# Side-chain changes in a nanobody against a thioredoxin family protein

The target is a thioredoxin family protein from Pseudomonadota.

Target sequence: MMSVQAINQQQFTELQTLKQGVQLYRFWAPWCPPCRAMGPIYEQVAEMLGTKALFGEVNVDEEPTLSAAHAIRSIPTLVIYKDGSEVKRFSGLMNAKDLQALTEQYL

Starting nanobody binder, numbered sequentially like the target: DVQLVESGGGLVQPGGSLRLSCAASESISLGNLMAWYRQGPGEQRELVAVIWTPEITQYADSVKGRFTISRDNAKNMVYLLMSNLRPEDTAVYYCNRLSTSPWGQGTQVTVSS

Co-folded model of the target and the binder:
């Protein structure tokens, strides 16, 4: 089954009430070529680490409020939460090795 | 459309246990992420537990240590084992794919004080 979960505003809010675990959120859009290039990379890392963290994605066209709340000014942007708090963000394209290593720092 | 049917609720005494079940229609997979919610009288629906794969579970503070969410993907089932029940756990319990319409009818849990 799919390892990456599409997340809307309500779903994000609900996940944050639990205040535990590691969640990654990739902010992206279909019109964004580097976002599309990152898709398979994100899926690959999600398959490797999905038993240890939630791999979510947020379509900024569908979720403008959630994107604005995170001050997303460029895409793709990855935001990492641990135990209810944002602990890292990265904008731009990242290869699978670097994404895996970054994620593992917070597991 | 995914149809989710909750069952297993009932009337129990404080300290008791119940196991709730959530069945998806036979034609539809439950997906990666499933959750249990509850709604007490006059209250808003609140998230109780989330499961993403068998190894990732998360719980609301109010139920942590007492409730266990689990799933059986081969049967398209999600479960909530509730132990050491308290009167404040009284609610209609719903399963869902993280607040996605439509909602099922839910299953009533009543813990008598």
């Amino acid at each position: 089954m799919m390892s990456v979960q599409a997340i809307n505003q309500q779903q994000f809010t609900e996940l944050q009430t639990l205040k535990q675990g590691v969640q990654l959120y990739r902010f992206w859009a279909p019109w964004c070529p580097p976002c599309r290039a990152m898709g398979p990379i994100y899926e690959q890392v999600a398959e490797m680490l999905g038993t240890k963290a939630l791999f979510g994605e947020v379509n900024v066209d569908e979720e403008p409020t959630l994107s604005a709340a995170h001050a997303i000014r460029s895409i793709p942007t990855l935001v990492i939460y641990k135990d209810g708090s944002e602990v890292k963000r990265f904008s731009g394209l990242m290869n699978a090795k670097d994404l895996q290593a970054l994620t593992e720092q917070y597991l | 459309d995914v149809q989710l049917v909750e069952s297993g609720g009932g009337l129990v005494q404080p300290g008791g246990s119940l196991r709730l079940s959530c069945a998806a229609s036979e034609s539809i997979s439950l997906g990666n992420l499933m959750a249990w919610y509850r709604q007490g009288p006059g209250e808003q629906r609140e998230l109780v537990a989330v499961i993403w794969t068998p190894e990732i579970t998360q719980y609301a503070d109010s139920v942590k240590g007492r409730f266990t969410i689990s799933r059986d993907n081969a049967k398209n089932m999600v479960y909530l084992l509730m132990s050491n029940l308290r009167p404040e756990d009284t609610a209609v319990y719903y399963c869902n794919r993280l607040s996605t319409s439509p909602w099922g009818q839910g299953t009533q849990v009543t813990v008598s004080s």

Nothing here is measured: every structure and every effect on binding is a computed prediction.

## 1. Pro54 to Lys

The first candidate changes the binder's Pro54, a CDR2 residue with no stable target contact. With Lys there, the binder is expected to bind much more tightly, and it becomes the template for further changes.

Lys54 makes no stable contact either, but binder Val50 gains target Leu15, and binder Trp52 trades target Ala53 for Gln5. Removing proline's backbone constraint may let the loop settle differently, though the contacts do not explain so large a gain.

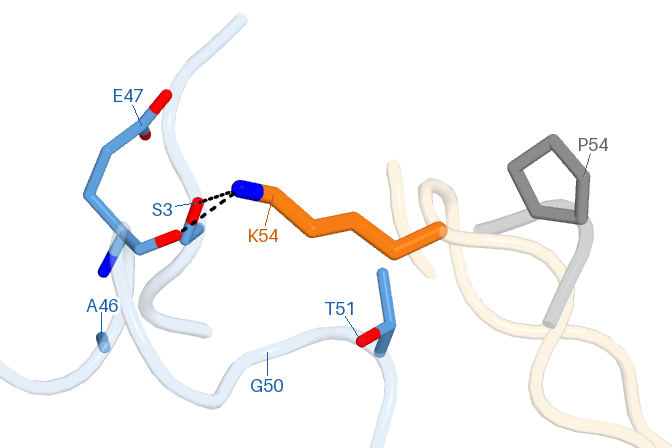
Pro54 to Lys near target Glu47, Gly50 and Thr51, with the old binder overlaid on the new pose (old side chain gray, new orange, target blue). Only one of the repeated predictions is pictured each time, with dashes for its possible hydrogen bonds; some don't hold up in repeat predictions, and the text doesn't count them.

## 2. Gln58 to Leu

In the template, CDR2's Gln58 rests against target Gln20 and hydrogen bonds to its backbone. Predicted target engagement improves with Leu, and this candidate becomes the template.

Leu58 gives up the hydrogen bond but still touches target Gln20 and also reaches Leu18. Covering that hydrophobic side chain probably outweighs the lost polar interaction.

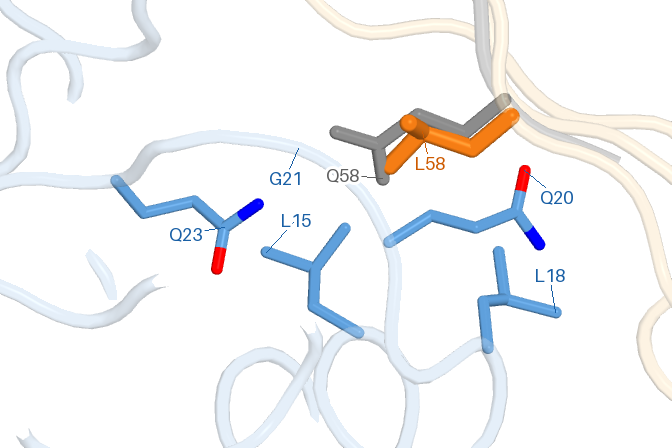
Gln58 to Leu, with target Leu18, Gln20 and Gln23.

## 3. Leu33 to Met

CDR1's Leu33 lies against target Gln5 and Leu54. Met is worth a look because, though similarly hydrophobic, it is predicted to impair binding. The template stays.

Met33 trades target Leu54 for Ile7. Binder Trp52 loses its hydrogen bonds to the backbone of target Gly50 and Ala53, and binder Leu98 loses its bond to target Gln11. The longer side chain may unsettle the surrounding fit.

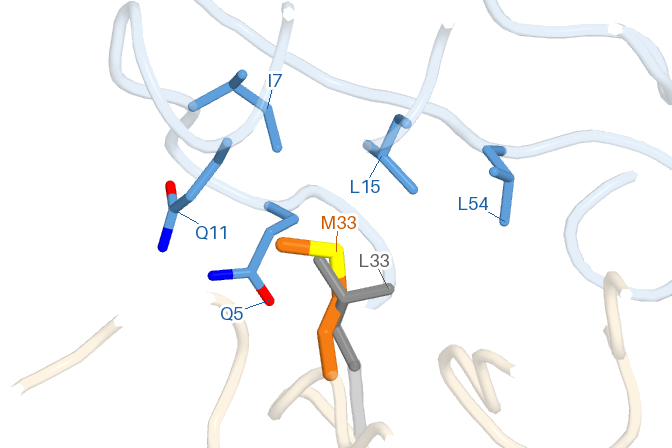
Leu33 to Met, with target Gln5, Ile7 and Leu54.

## 4. Leu98 to Phe

CDR3's Leu98 touches target Gln11 and Leu15, and its backbone hydrogen bonds to Gln11. Phe weakens predicted binding and is not kept.

The ring retains those interactions and adds target Glu14, but binder Val50 loses target Leu15. Extra bulk against this helix may come at a neighbor's expense.

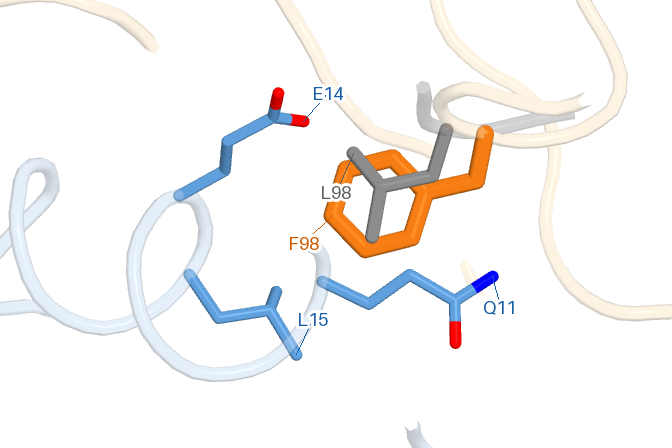
Leu98 to Phe, with target Gln11, Glu14 and Leu15.

## 5. Leu33 to Met, Ile56 to His and Thr100 to Lys

Leu33 contacts target Gln5 and Leu54, CDR2's Ile56 lies along target Thr51, Lys52 and Ala53, and CDR3's Thr100 grazes target Gln11. The binder carrying all three changes is predicted to underperform the template, which stays.

Each new residue keeps its predecessor's contacts, and His56 adds a hydrogen bond to the backbone of target Thr51. However, binder Val50 loses target Leu18, and binder Trp52 loses its bond to target Ala53. These losses may explain the decline, but no single change can be blamed.

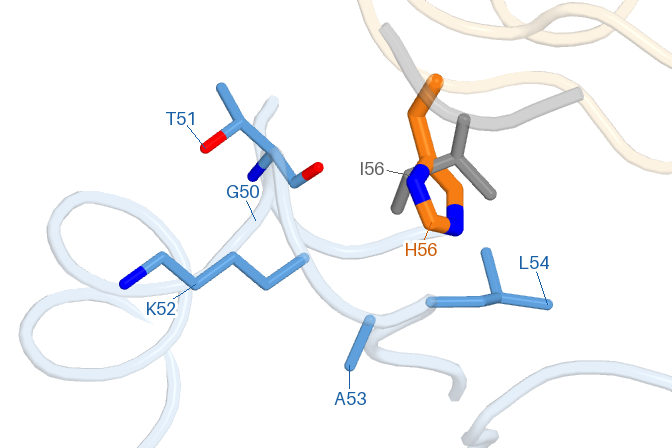
Ile56 to His, with target Thr51, Lys52 and Ala53.

## 6. Arg97 to Ser

CDR3's Arg97 only brushes target Gln11. With Ser, the candidate likely ranks below the template as a binder, so Arg stays.

Ser97 is just as peripheral, and binder Thr100 gains contact with target Gln11. Yet hydrogen bonds disappear from binder Trp52 to target Ala53, Leu98 to target Gln11, and Ser99 to target Gln10. Arg97 may help hold the binding loops in position.

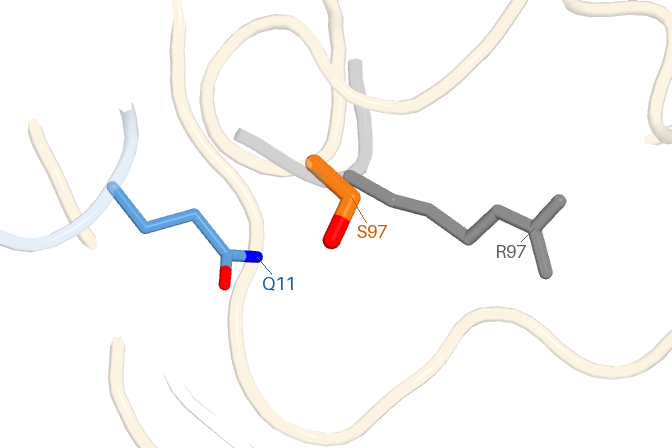
Arg97 to Ser, with target Gln11.

## 7. Leu33 to Met, Trp52 to Asn and Ile56 to His

Leu33 touches target Gln5 and Leu54, and Ile56 touches target Thr51 through Ala53. CDR2's Trp52 covers target Ser3, Gln5 and Leu54 while hydrogen bonding to the backbone of Gly50 and Ala53. With these changes, the binder is expected to bind more tightly, and it becomes the template.

Asn52 keeps those hydrogen bonds and the target Leu54 contact with far less bulk. His56 bonds to the backbone of target Thr51 and Lys52 and reaches Leu54, while Met33's backbone bonds to target Gln5. Binder Lys54 now forms a salt bridge with target Glu47, although binder Glu55 leaves target Thr51 and binder Ser99 loses its bond to target Gln10.

Met33 and His56 also appear in candidate 5, alongside Trp52 and Lys100. A smaller residue 52 may let them fit more closely, but the gain belongs to the combination.

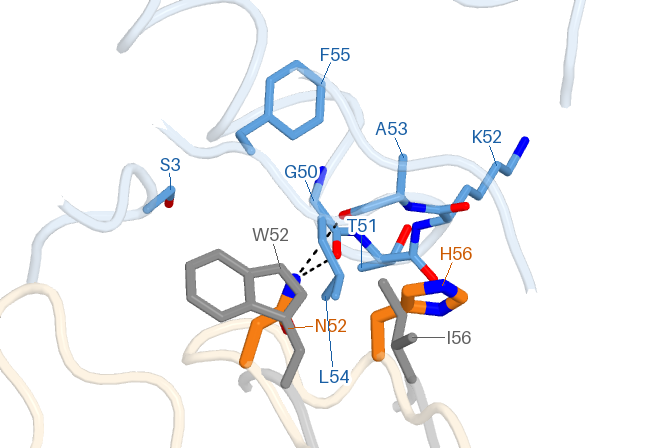
Ile56 to His and Trp52 to Asn, with target Gly50 through Leu54.

## 8. Gly31 to Ser

CDR1's Gly31 skims target Met2 and Gln5. Predicted engagement with Ser is comparable to that of the template, which stays.

Ser31 grazes target Met1, and binder Asn32 gains hydrogen bonds to the backbone of target Met2 and Ser3. Bonds to a possibly mobile chain end may be worth little.

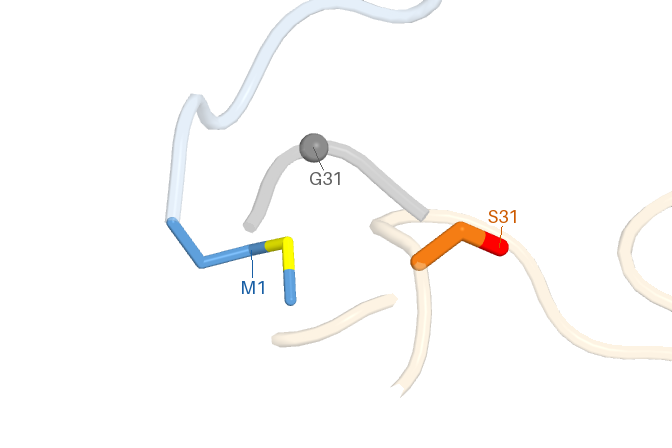
Gly31 to Ser beside target Met1, with the old binder overlaid on the new pose.

## 9. Gly31 to Asp

The same glycine, at the edge of target Met2 and Gln5, now becomes Asp. This change is worth a look because adding a charge does not move predicted binding. Gly stays.

Asp31 only brushes target Met2, so its carboxylate probably remains in water.

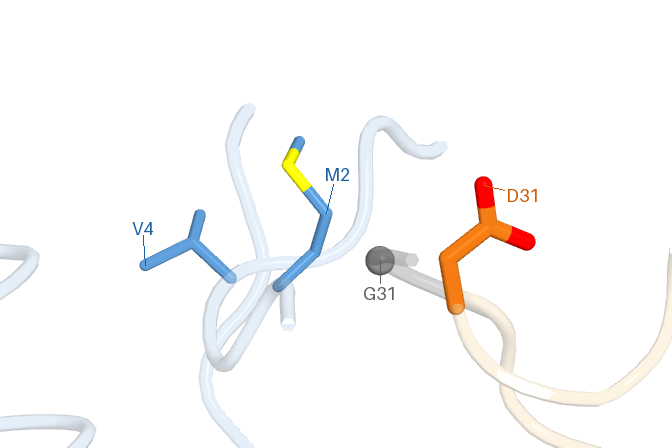
Gly31 to Asp, with target Met2 and Val4.

## 10. Leu30 to Ile

CDR1's Leu30 has only slight contact with target Met1. Ile has essentially no effect on predicted binding and is not kept.

Its contact is equally slight, suggesting that side-chain branching matters little at this rim.

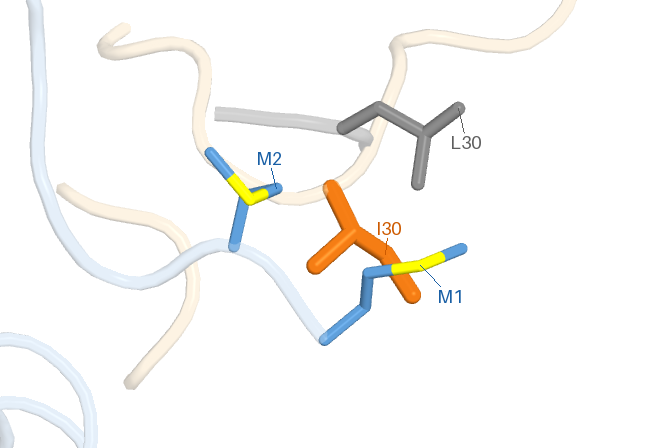
Leu30 to Ile, with target Met1 and Met2.

## 11. His56 to Phe

His56 lies along target Thr51 through Leu54 and hydrogen bonds to the backbone of Thr51 and Lys52. The binder carrying Phe is predicted to roughly match the template, which stays.

Phe56 covers the same residues without the hydrogen bonds. A ring's fit may matter more than its polarity here, or greater hydrophobicity may offset the loss.

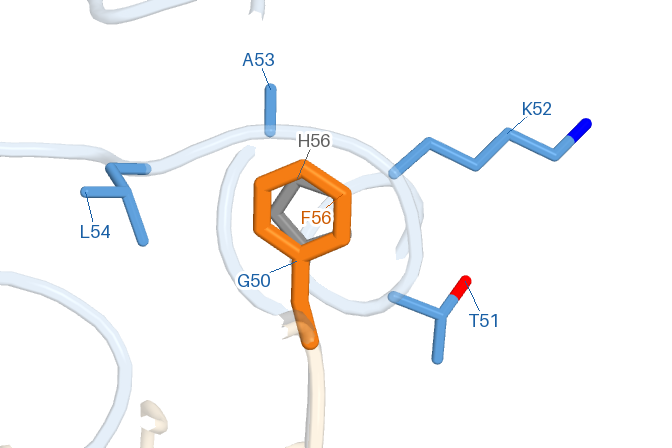
His56 to Phe, with target Thr51 through Leu54.

## 12. Leu58 to Ile, Tyr59 to Gly and Ser99 to Asn

Leu58 contacts target Leu18, Gln20, Gln23 and Leu54, and the backbone of CDR2's Tyr59 hydrogen bonds to target Gln20. CDR3's Ser99 touches target Gln10 and bonds to Glu14. With these changes, the candidate likely ranks alongside the template as a binder and is not adopted.

Ile58 trades target Gln23 for Gly21, Gly59 and Asn99 preserve the hydrogen bonds, and binder Lys64 adds one to target Gln20. The essential chemistry seems to survive, though individual effects could cancel.

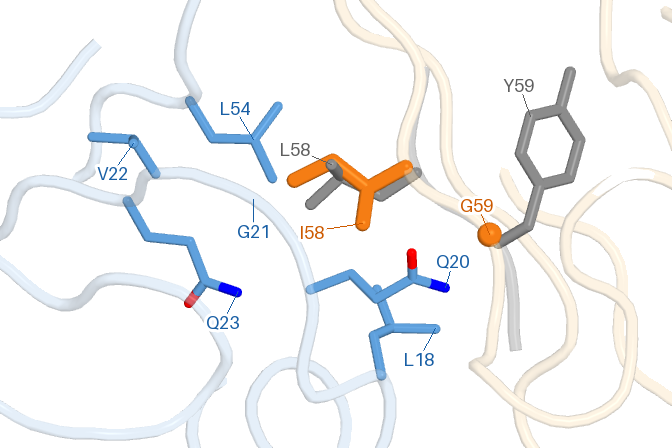
Leu58 to Ile and Tyr59 to Gly, with target Leu18, Gln20 and Gly21.

## 13. Val50 to Leu, Asn52 to Arg and Leu58 to Asn

In CDR2, Val50 touches target Leu15 and Leu18, Asn52 bonds to the backbone of target Gly50 and Ala53, and Leu58 spans target Leu18, Gln20, Gln23 and Leu54. With these changes, the binder is expected to bind much less tightly. The template stays.

Leu50 and Asn58 retain only target Leu18, while Arg52 lacks the hydrogen bonds and merely grazes target Leu54. Binder Lys54's salt bridge and binder Met33's hydrogen bond also vanish. Losing hydrophobic cover and polar anchors together probably explains the large drop.

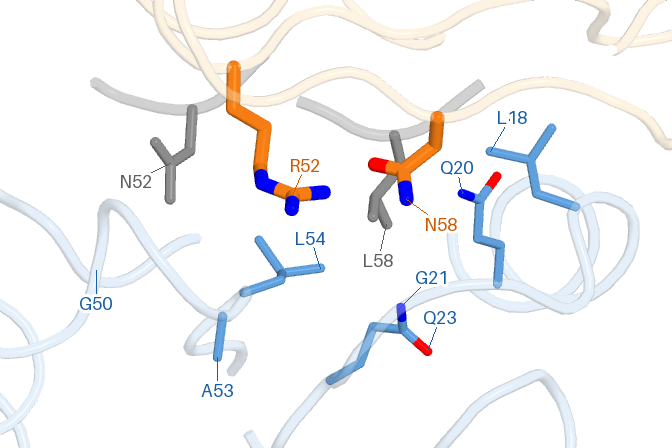
Leu58 to Asn and Asn52 to Arg, with target Leu18, Gly50, Ala53 and Leu54.

## 14. Tyr59 to Phe

Tyr59 hydrogen bonds to target Gln20 through its own backbone. Predicted engagement with Phe is about the same, and Tyr stays.

Phe59 keeps that bond, as Gly does in candidate 12, so the side chain appears to matter little.

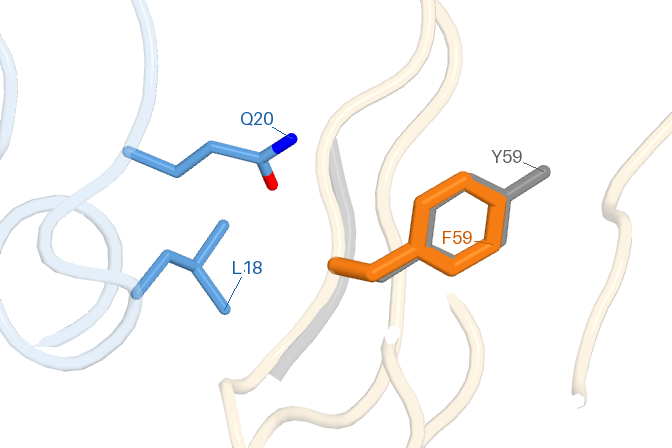
Tyr59 to Phe, with target Leu18 and Gln20.

## 15. Met33 to Tyr, Val50 to Ile and Tyr59 to Phe

Met33 touches target Gln5 and Leu54 and bonds to Gln5, Val50 meets target Leu15 and Leu18, and Tyr59 bonds to target Gln20. The combination is worth a look because it preserves most of these contacts yet is predicted to impair binding. It is not kept.

Tyr33 loses the hydrogen bond, binder Asn52 and His56 both leave target Leu54, and His56 loses its bond to target Lys52. Since Phe59 alone is neutral, added bulk at 33, 50 or both is the likelier cause.

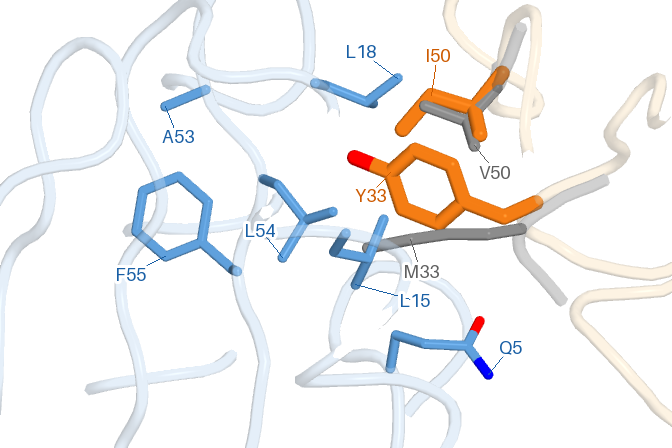
Met33 to Tyr and Val50 to Ile, with target Gln5, Leu15, Leu18 and Leu54.

## 16. Ser29 to Leu, Asn52 to Ile and Ser99 to Ala

CDR1's Ser29 grazes target Met1, Asn52 bonds to the backbone of target Gly50 and Ala53, and Ser99 bonds to target Glu14. Together, the changes weaken predicted binding, and the template stays.

Leu29 has no lasting contact. Ile52 and Ala99 still touch the target, but their side chains cannot hydrogen bond. Binder Met33 and His56 leave target Leu54, and His56 loses its bond to target Lys52. Although binder Gly31 gains a bond to target Gln5, the lost polar anchors probably count for more.

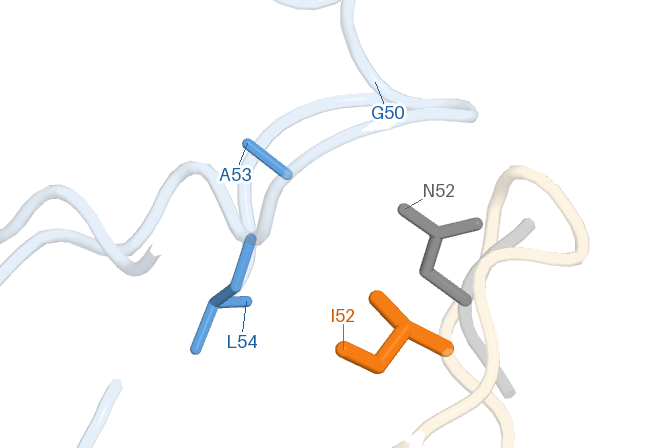
Asn52 to Ile, with target Gly50, Ala53 and Leu54.

## 17. Leu30 to Trp, Met33 to Tyr and Arg97 to Lys

Leu30 brushes target Met1, Met33 meets target Gln5 and Leu54, and Arg97 skims target Gln11. The binder carrying these changes is predicted to underperform the template, which stays.

Trp30 finds no stable partner, Lys97 remains peripheral, and Tyr33 keeps methionine's interactions. Binder Asn32 and Leu98 gain contacts near the target's N-terminus, but binder Val50 loses target Leu15, and binder Asn52 and Leu58 lose target Leu54. Tyr33 may crowd that area, as in candidate 15, though it is never tested alone.

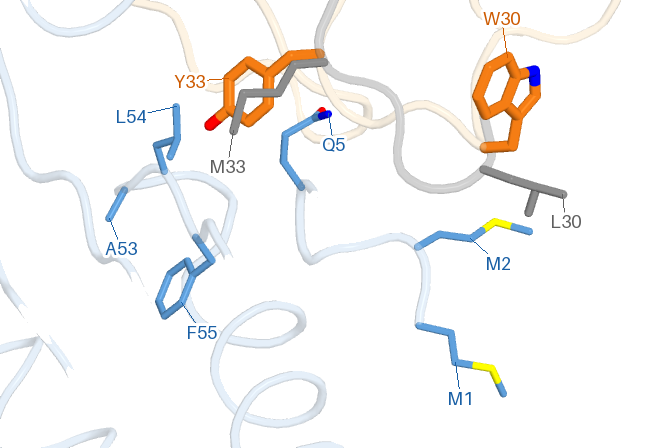
Met33 to Tyr and Leu30 to Trp, with target Met1, Gln5 and Leu54.

## What the predictions favor

The best design is candidate 7, which carries Met33, Asn52, Lys54, His56 and Leu58. It is predicted to bind far better than the starting nanobody, with a confidently modelled interface.

Final sequence: DVQLVESGGGLVQPGGSLRLSCAASESISLGNMMAWYRQGPGEQRELVAVINTKEHTLYADSVKGRFTISRDNAKNMVYLLMSNLRPEDTAVYYCNRLSTSPWGQGTQVTVSS

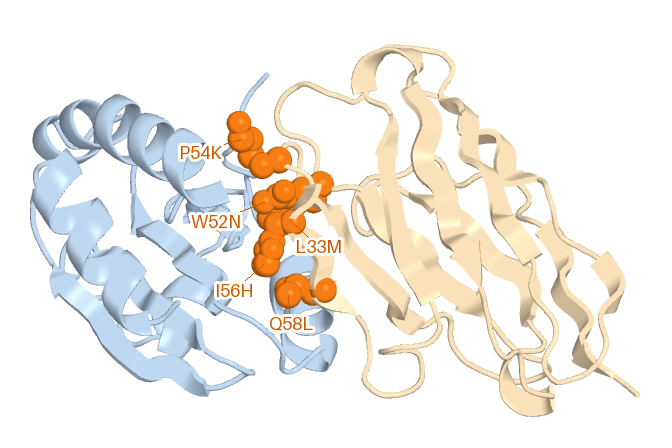
The final complex, with the target pale blue, the binder pale orange and side chains that differ from the start as orange spheres.

The predictions favor moderately sized hydrophobic side chains over target Leu15, Leu18 and Leu54. The binder supplies Leu47, Val50, Leu58 and Leu98, plus Met33, which is favored only in combination with Asn52 and His56.

Polar anchors surround this patch. Binder Tyr37 and Ser99 hydrogen bond to target Glu14, while Thr100 and the backbone of Leu98 bond to target Gln11. Along target Gly50 through Ala53, the models favor a compact hydrogen-bonding residue at binder position 52 and a ring, His or Phe, at 56. Lys is preferred to Pro at binder position 54, where it can pair with target Glu47.

Binder positions 30, 31 and 59 tolerate some variation without predicted gain. The predictions argue against Phe98 and Ser97 and, from combined changes only, against Tyr33, a larger residue at 50, Arg or Ile at 52, and Asn58.